# Fitting a nanobody to a NucS domain

The nanobody studied here covers a largely hydrophobic surface where helix meets strand on its target, an endonuclease NucS C-terminal domain-containing protein from an unclassified Methanoculleus. All structures and outcomes are computed predictions; binding has not been measured.

Target sequence: MLELHLEDVIRRNFHQLFPDLEIVDKNQHYRTRDGTYIDIFCKHKQDDKYTVIELKRDKSPSSALIQLLDYMNQIMKEFNTDKVTGILICKEIDRRTKSALGAIQGNMPEGSNISVIEFNLKMEYSCM

Starting nanobody: QVQLVESGGGMVQPGGSLRLSCAASGFTFSKTALSWVRRAPGKGPEWVSTITPGDLLTSYADSVKGRFTISRDNAKNTLYLQMNSLKPEDTALYYCATAKGILSKEFDHWGQGTQVTVSS

Here is the predicted structure of the unmutated complex.
Amino acid sequence: MLELHLEDVIRRNFHQLFPDLEIVDKNQHYRTRDGTYIDIFCKHKQDDKYTVIELKRDKSPSSALIQLLDYMNQIMKEFNTDKVTGILICKEIDRRTKSALGAIQGNMPEGSNISVIEFNLKMEYSCM
Amino acid sequence: QVQLVESGGGMVQPGGSLRLSCAASGFTFSKTALSWVRRAPGKGPEWVSTITPGDLLTSYADSVKGRFTISRDNAKNTLYLQMNSLKPEDTALYYCATAKGILSKEFDHWGQGTQVTVSS
Repeated sequence: MLELHLEDVIRRNFHQLFPDLEIVDKNQHYRTRDGTYIDIFCKHKQDDKYTVIELKRDKSPSSALIQLLDYMNQIMKEFNTDKVTGILICKEIDRRTKSALGAIQGNMPEGSNISVIEFNLKMEYSCM
Repeated sequence: QVQLVESGGGMVQPGGSLRLSCAASGFTFSKTALSWVRRAPGKGPEWVSTITPGDLLTSYADSVKGRFTISRDNAKNTLYLQMNSLKPEDTALYYCATAKGILSKEFDHWGQGTQVTVSS
């Protein structure tokens, strides 16, 4: 199923999807100092910034957001910086999670934000 | 020479629908992220939506989410924006633009734009 392979598809196409980012560990999940595994951990090619990407596959959107915030905080501690951004990649975000994100967004440090990106996988229908 | 030509704009009543098209040439369309950007009268550019190669990832401004749908047809080198439940505040000149990626802060090439007018 394409959803089971979403992470692989993103990793194989990463430079086209996120040209300003570089995956820290191309072959596996990044393991934080506290032993947590991040789906995709990136550094910015031209800035001293980091990005944590969380893939929502089977979690509620709200649980995924909380997990993303936790991982961003762990990276802030590990690298002694507040310049960490988050990306939540999901099929669809519900109204309550979107509202909560809006509230959090307004209180984040400058240069730090969370973006929601939707995925659309239609592999068996492709004319490619 | 990169070319982007928007079409499909017009006048429509609130609640109506329009579909914009952007014909593209002069670059590798299938490997390029593409965006819709709009400029309302007296305002600066406002990002509307971005789609990445292969239709894999899409992103929308909060003001249009749930009402607008971005799509692309790589065989025809054409980008689309389906706009439903249109509101007067959607009145703007709509441009398609090449973007570096789904989170692009910059747009490298722009079309001439197509006017969308939503009036009561």

Numbering runs sequentially along each chain, without an antibody scheme. The binder initially engages mainly through two loops, CDR2 and CDR3. Each mutant is made from, and compared with, the working design, meaning the best so far. All substitutions are in the binder.

## Mutant 1

Problem: What do Leu57→Val in CDR2 and Gly101→Tyr in CDR3 do together?

Solution: The mutant scores far below the starting design and has no reliable pose. Leu57 packs against target Leu17, Phe18, Ile89, Ile117 and Phe119, while Gly101 grazes target Leu17 and Pro19. Valine may underfill the hydrophobic patch, or tyrosine may crowd its edge.

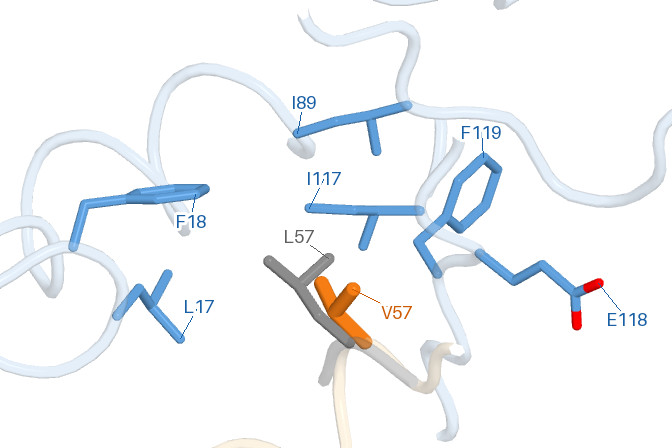
Leu57→Val, laid onto the earlier pose, with the old side chain gray, the new one orange and target residues, including Phe18 and Ile89, blue. Here and below, any dashes link polar atoms that lie close in one sampled model; a bond that most other predictions lack is treated as absent in the text.

## Mutant 2

Problem: How do Leu56→Ile and Leu57→Met, both in CDR2, fare?

Solution: They make a poorer predicted binder, whose placement is uncertain. Leu56 rests on target Val9, Leu17 and Leu121 and shares a backbone hydrogen bond with target Asn120. Both replacements are hydrophobic, so shape probably matters at one position or both.

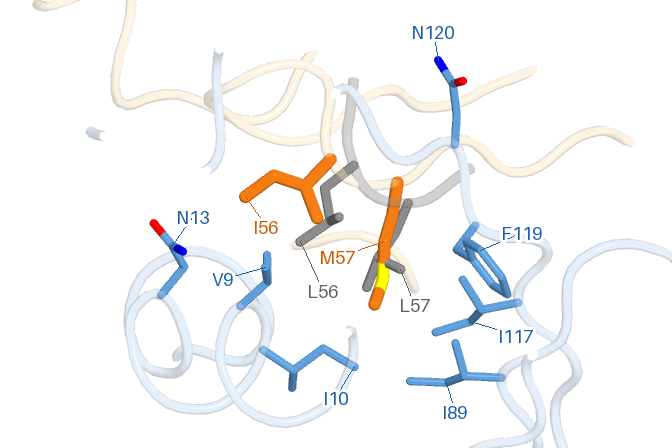
Leu56→Ile and Leu57→Met near target Val9, Ile89 and Phe119.

## Mutant 3

Problem: Does Ile102→Leu in CDR3 matter?

Solution: It is expected to hurt. Ile102 lies against target Phe18 and Ile117, whereas the mutant cannot be placed confidently. The two residues are isomers, which suggests that the fit depends on where the side chain branches.

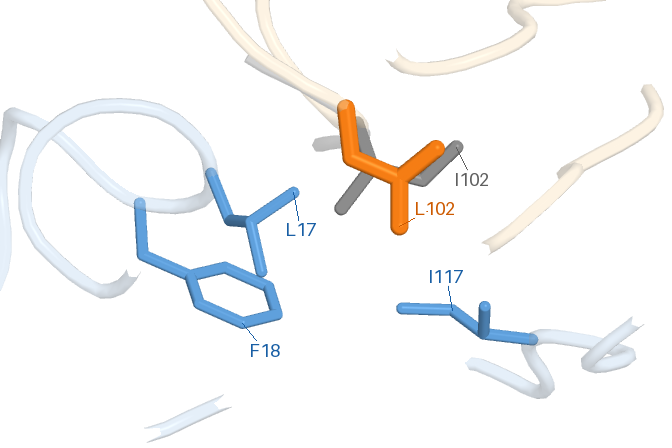
Ile102→Leu beside target Leu17, Phe18 and Ile117.

## Mutant 4

Problem: What follows from pairing Leu57→Met with Leu103→Val in CDR3?

Solution: The pair scores below the working design, without a dependable pose. Leu103 contacts target Phe18, Ile87 and Ile117, which the shorter valine may struggle to reach. The flexible methionine could equally be responsible.

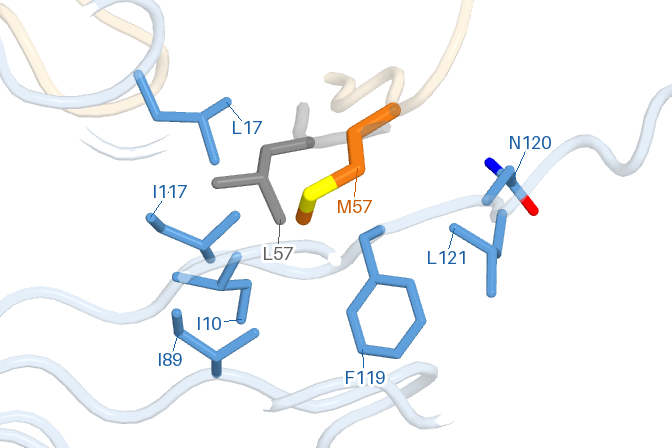
Leu57→Met among target Leu17, Ile89, Ile117 and Phe119.

## Mutant 5

Problem: What is the effect of Lys105→Leu in CDR3?

Solution: The mutant is a poorer predicted binder, with an uncertain pose. Lys105 has no consistent contact with the target, so the contacts do not explain this result.

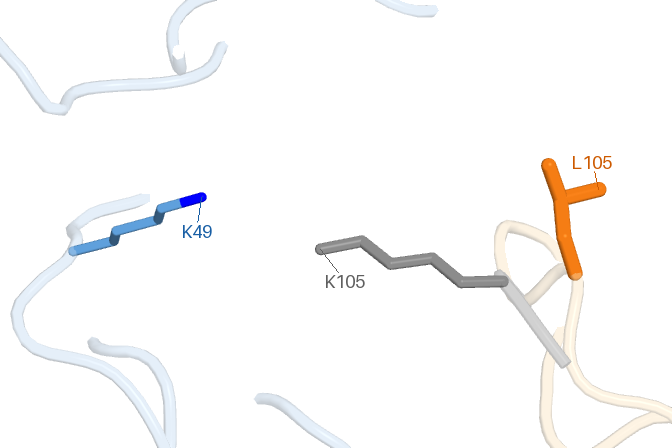
Lys105→Leu with target Lys49.

## Mutant 6

Problem: How does Leu57→Val perform alongside Thr58→Lys in CDR2?

Solution: It scores far below the working design, and no convincing pose emerges. Thr58 pairs its backbone with that of target Glu118. Lysine could in principle keep that hydrogen bond, so lost packing at position 57 is a plausible but unproven cause.

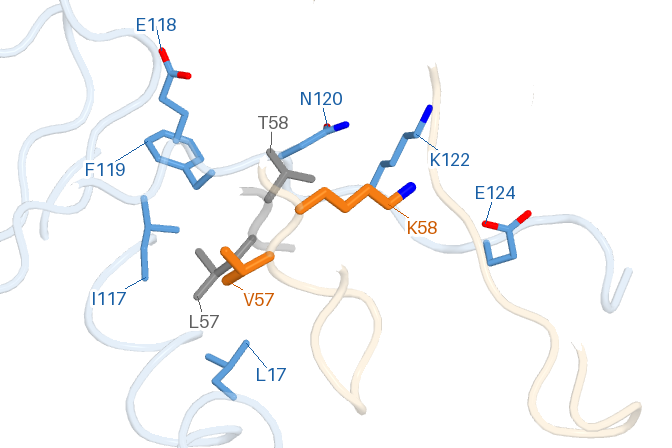
Leu57→Val and Thr58→Lys near target Ile117, Glu118 and Phe119.

## Mutant 7

Problem: What happens with Leu57→Lys and Gly101→Gln?

Solution: They are expected to hurt badly. The new contacts are unknown, but lysine would bring a charge into the hydrophobic patch that Leu57 occupies, which is usually costly. Glutamine's added bulk near target Pro19 may contribute.

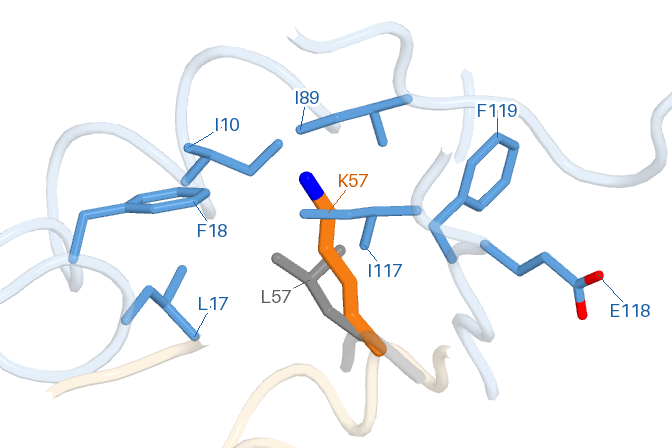
Leu57→Lys, laid onto the earlier pose, among target Phe18, Ile89 and Ile117.

## Mutant 8

Problem: How does Leu56→Phe compare with the working design?

Solution: It scores below it and lacks a trustworthy pose. A rigid ring may be too bulky for leucine's place against target Val9, Leu17 and Leu121.

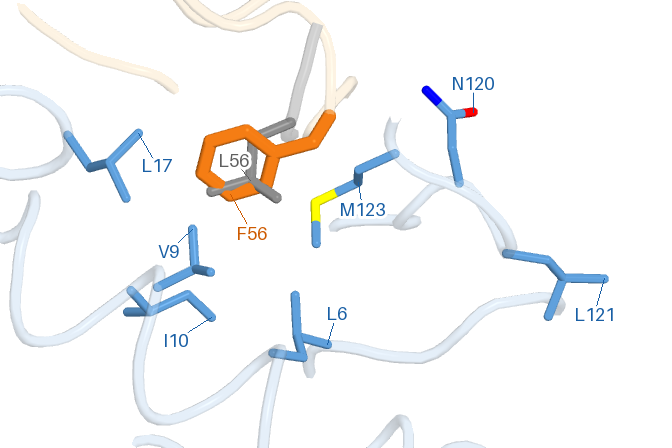
Leu56→Phe beside target Val9, Leu17 and Leu121.

## Mutant 9

Problem: What comes of Asp55→Asn in CDR2 with Leu103→Phe?

Solution: The result is a poorer predicted binder whose position is unresolved. Asp55 only brushes target Asn120, while Leu103 sits on the hydrophobic patch. An ill-fitting ring is one explanation, though the lost charge cannot be excluded.

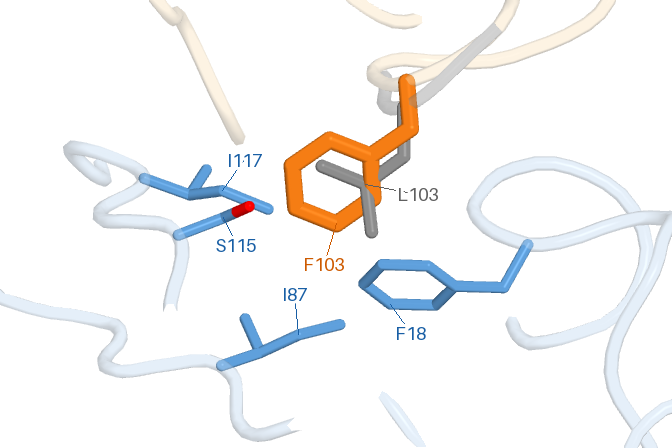
Leu103→Phe near target Phe18, Ile87 and Ile117.

## Mutant 10

Problem: Where do Gly54→Met and Leu56→Ile, both in CDR2, leave the design?

Solution: The mutant is a better predicted binder and becomes the working design. Gly54 has no stable contact, but Met54 reaches Asn13 on the target helix. Ile56 retains target Val9, Leu17 and the backbone bond to Asn120, exchanging Leu121 for Met123. Elsewhere, binder Leu57 loses target Leu17, and framework Asp62 stops packing against target Lys98.

Methionine's reach may supply the gain, but neither substitution is tested alone. Isoleucine's acceptance here hints that Met57 is the liability in mutant 2.

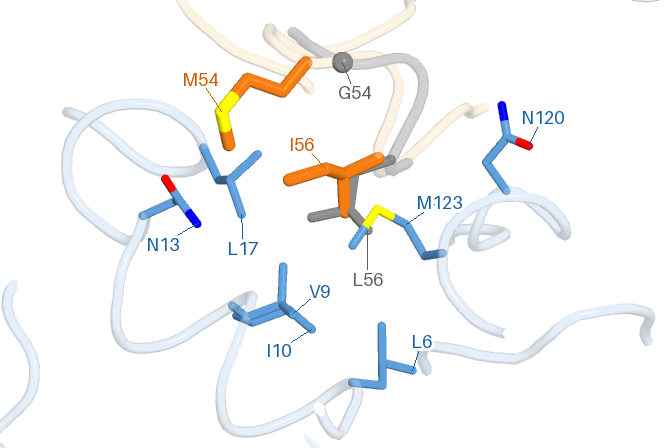
Gly54→Met and Leu56→Ile with target Val9, Asn13, Leu17 and Met123.

## Mutant 11

Problem: What does Gly101→Ser do?

Solution: It is expected to help, and is carried forward. Serine settles against target Pro19, which glycine only skims, and binder Leu103 picks up target Leu21. A small side chain seems to fill a gap here. The larger tyrosine and glutamine are harder to judge, since both accompany Leu57 substitutions.

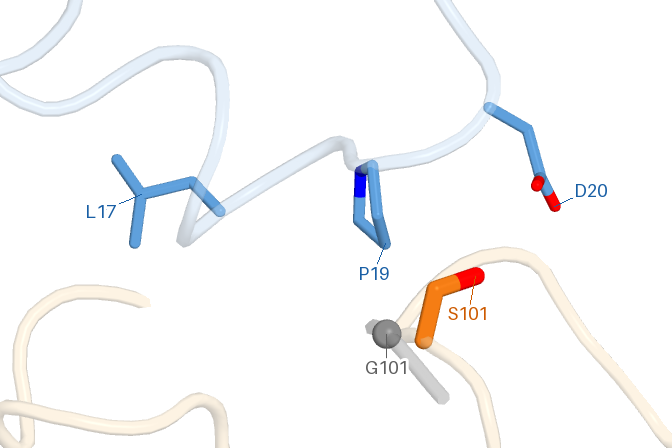
Gly101→Ser beside target Leu17, Pro19 and Asp20.

## Mutant 12

Problem: Does Glu106→Asn in CDR3 change the prediction?

Solution: It scores about level with the working design and is not kept. Neither residue steadily touches the target, so the charge appears unimportant to the interface.

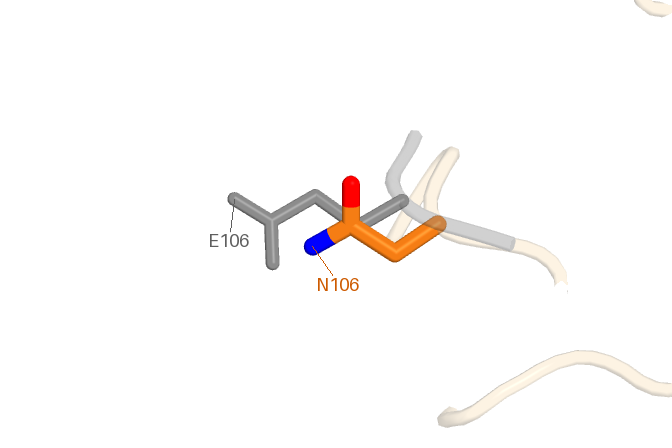
Glu106→Asn, with no target residue close enough to draw.

## Mutant 13

Problem: How does Thr58→Ile fare?

Solution: It scores above the working design and replaces it. Threonine hydrogen-bonds to the backbone of target Glu118 through both backbone and side chain. Isoleucine keeps the backbone bond and leans on target Asn120, so added packing apparently outweighs the lost hydroxyl. Binder Ile56 also gains target Asn13, while Met54 loses a contact with target Leu17.

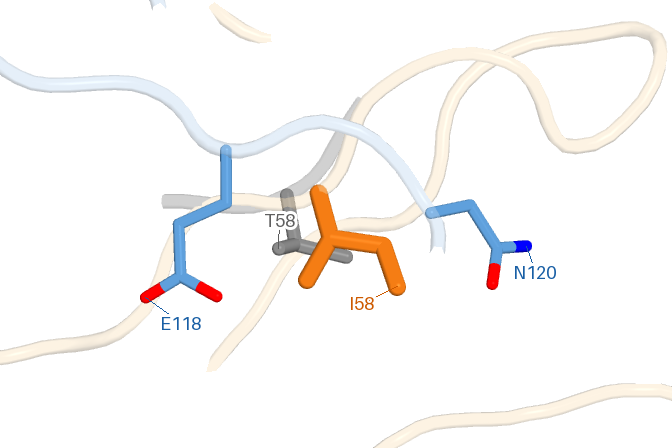
Thr58→Ile beside target Glu118 and Asn120.

## Mutant 14

Problem: What about Ile58→Tyr at the same position?

Solution: It gives a poorer predicted binder, so Ile58 stays. Tyrosine preserves the backbone bond and spreads across target Glu118, Phe119 and Asn120. Binder Met54 and Asp55 reach target Tyr125, and Asp55 forms a salt bridge with target Lys122. However, Asp55 loses its backbone hydrogen bond to target Asn120, and Ile56 loses target Val9 and Asn13. The ring may shift the loop away from the helix, at a cost the new contacts do not repay.

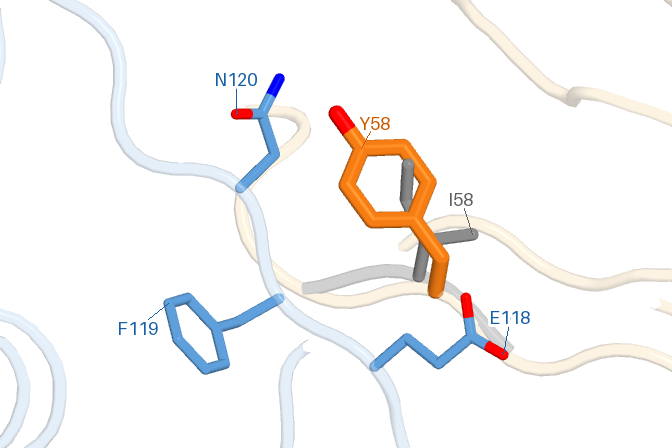
Ile58→Tyr with target Glu118, Phe119 and Asn120.

## Mutant 15

Problem: What is the effect of Thr52→Trp in CDR2?

Solution: The mutant scores far below the working design and cannot be reliably positioned. Thr52 sits against target Leu17, where there is probably no room for tryptophan's double ring.

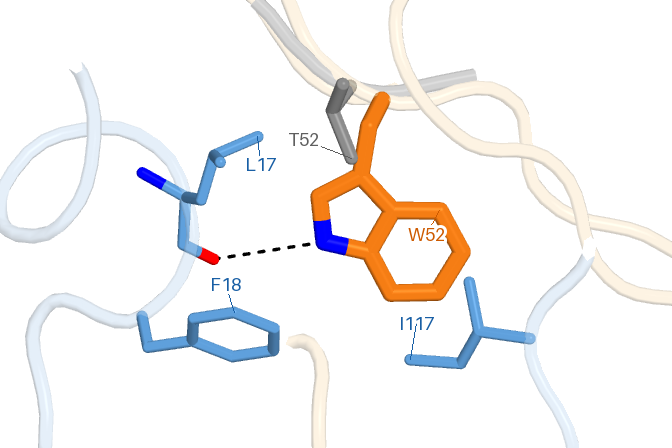
Thr52→Trp near target Leu17, Phe18 and Ile117.

## Mutant 16

Problem: How do Thr52→Val and Ile58→His perform together?

Solution: They make a much poorer predicted binder, with no clear pose. Valine matches threonine's size beside target Leu17 but lacks its hydroxyl, while histidine puts a polar ring where isoleucine meets target Asn120. Either could be responsible.

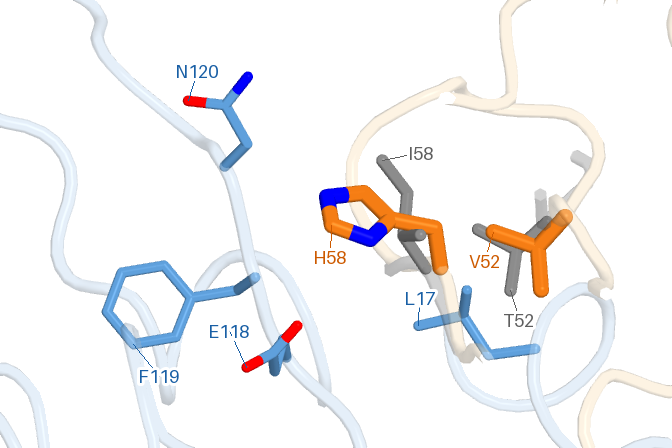
Thr52→Val and Ile58→His with target Leu17, Glu118 and Asn120.

## Mutant 17

Problem: Does Ser59→Asn in CDR2 matter?

Solution: The prediction is essentially unchanged, and serine stays. Serine lightly touches target Val116 and Ile117; asparagine rests more fully against Ile117, without evident benefit.

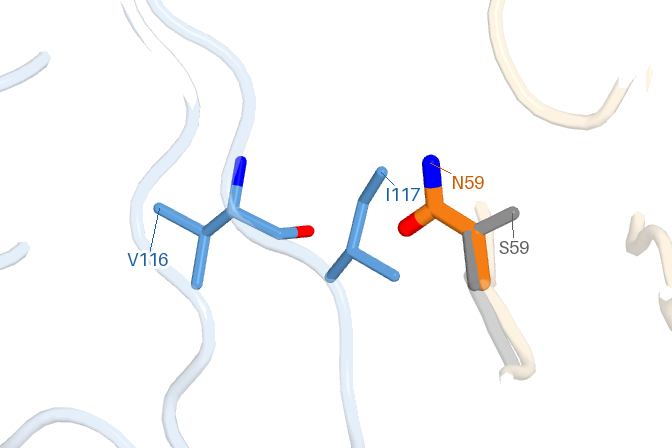
Ser59→Asn beside target Val116 and Ile117.

## What this target wants

The best design is mutant 13, carrying Gly54→Met, Leu56→Ile, Thr58→Ile and Gly101→Ser. It is a far better predicted binder than the start, and its interface is modelled with moderate confidence.

Final sequence: QVQLVESGGGMVQPGGSLRLSCAASGFTFSKTALSWVRRAPGKGPEWVSTITPMDILISYADSVKGRFTISRDNAKNTLYLQMNSLKPEDTALYYCATAKSILSKEFDHWGQGTQVTVSS

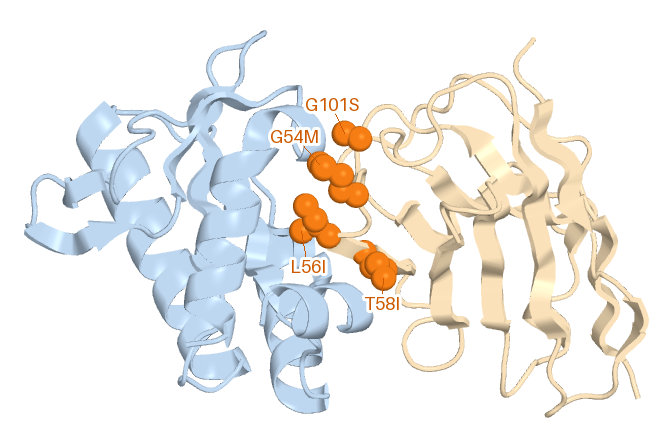
The final complex, with the target pale blue, the binder pale orange and side chains that differ from the start as orange spheres.

The predictions favor branched hydrophobic side chains at the center. Binder Leu57, Ile102 and Leu103 together cover target Phe18, Ile87, Ile89, Ile117 and Phe119. Binder Ile56 and Ile58 combine packing with backbone hydrogen bonds to target Asn120 and Glu118, respectively.

Around that center, the favored design has a compact Thr52 against target Leu17, a long Met54 along target Asn13 and Gln16, and a small Ser101 on target Pro19. Framework Tyr60 and Asp62 meet target Glu118 and Lys98 in the final model.

The predictions argue against large rings at binder positions 52, 56 and 58, and against leucine at 102 or 105. They also favor keeping Leu57: every mutant replacing it scores lower, although each carries a second substitution. Overall, they favor preserving the shape of the hydrophobic center while adding packing at its edges.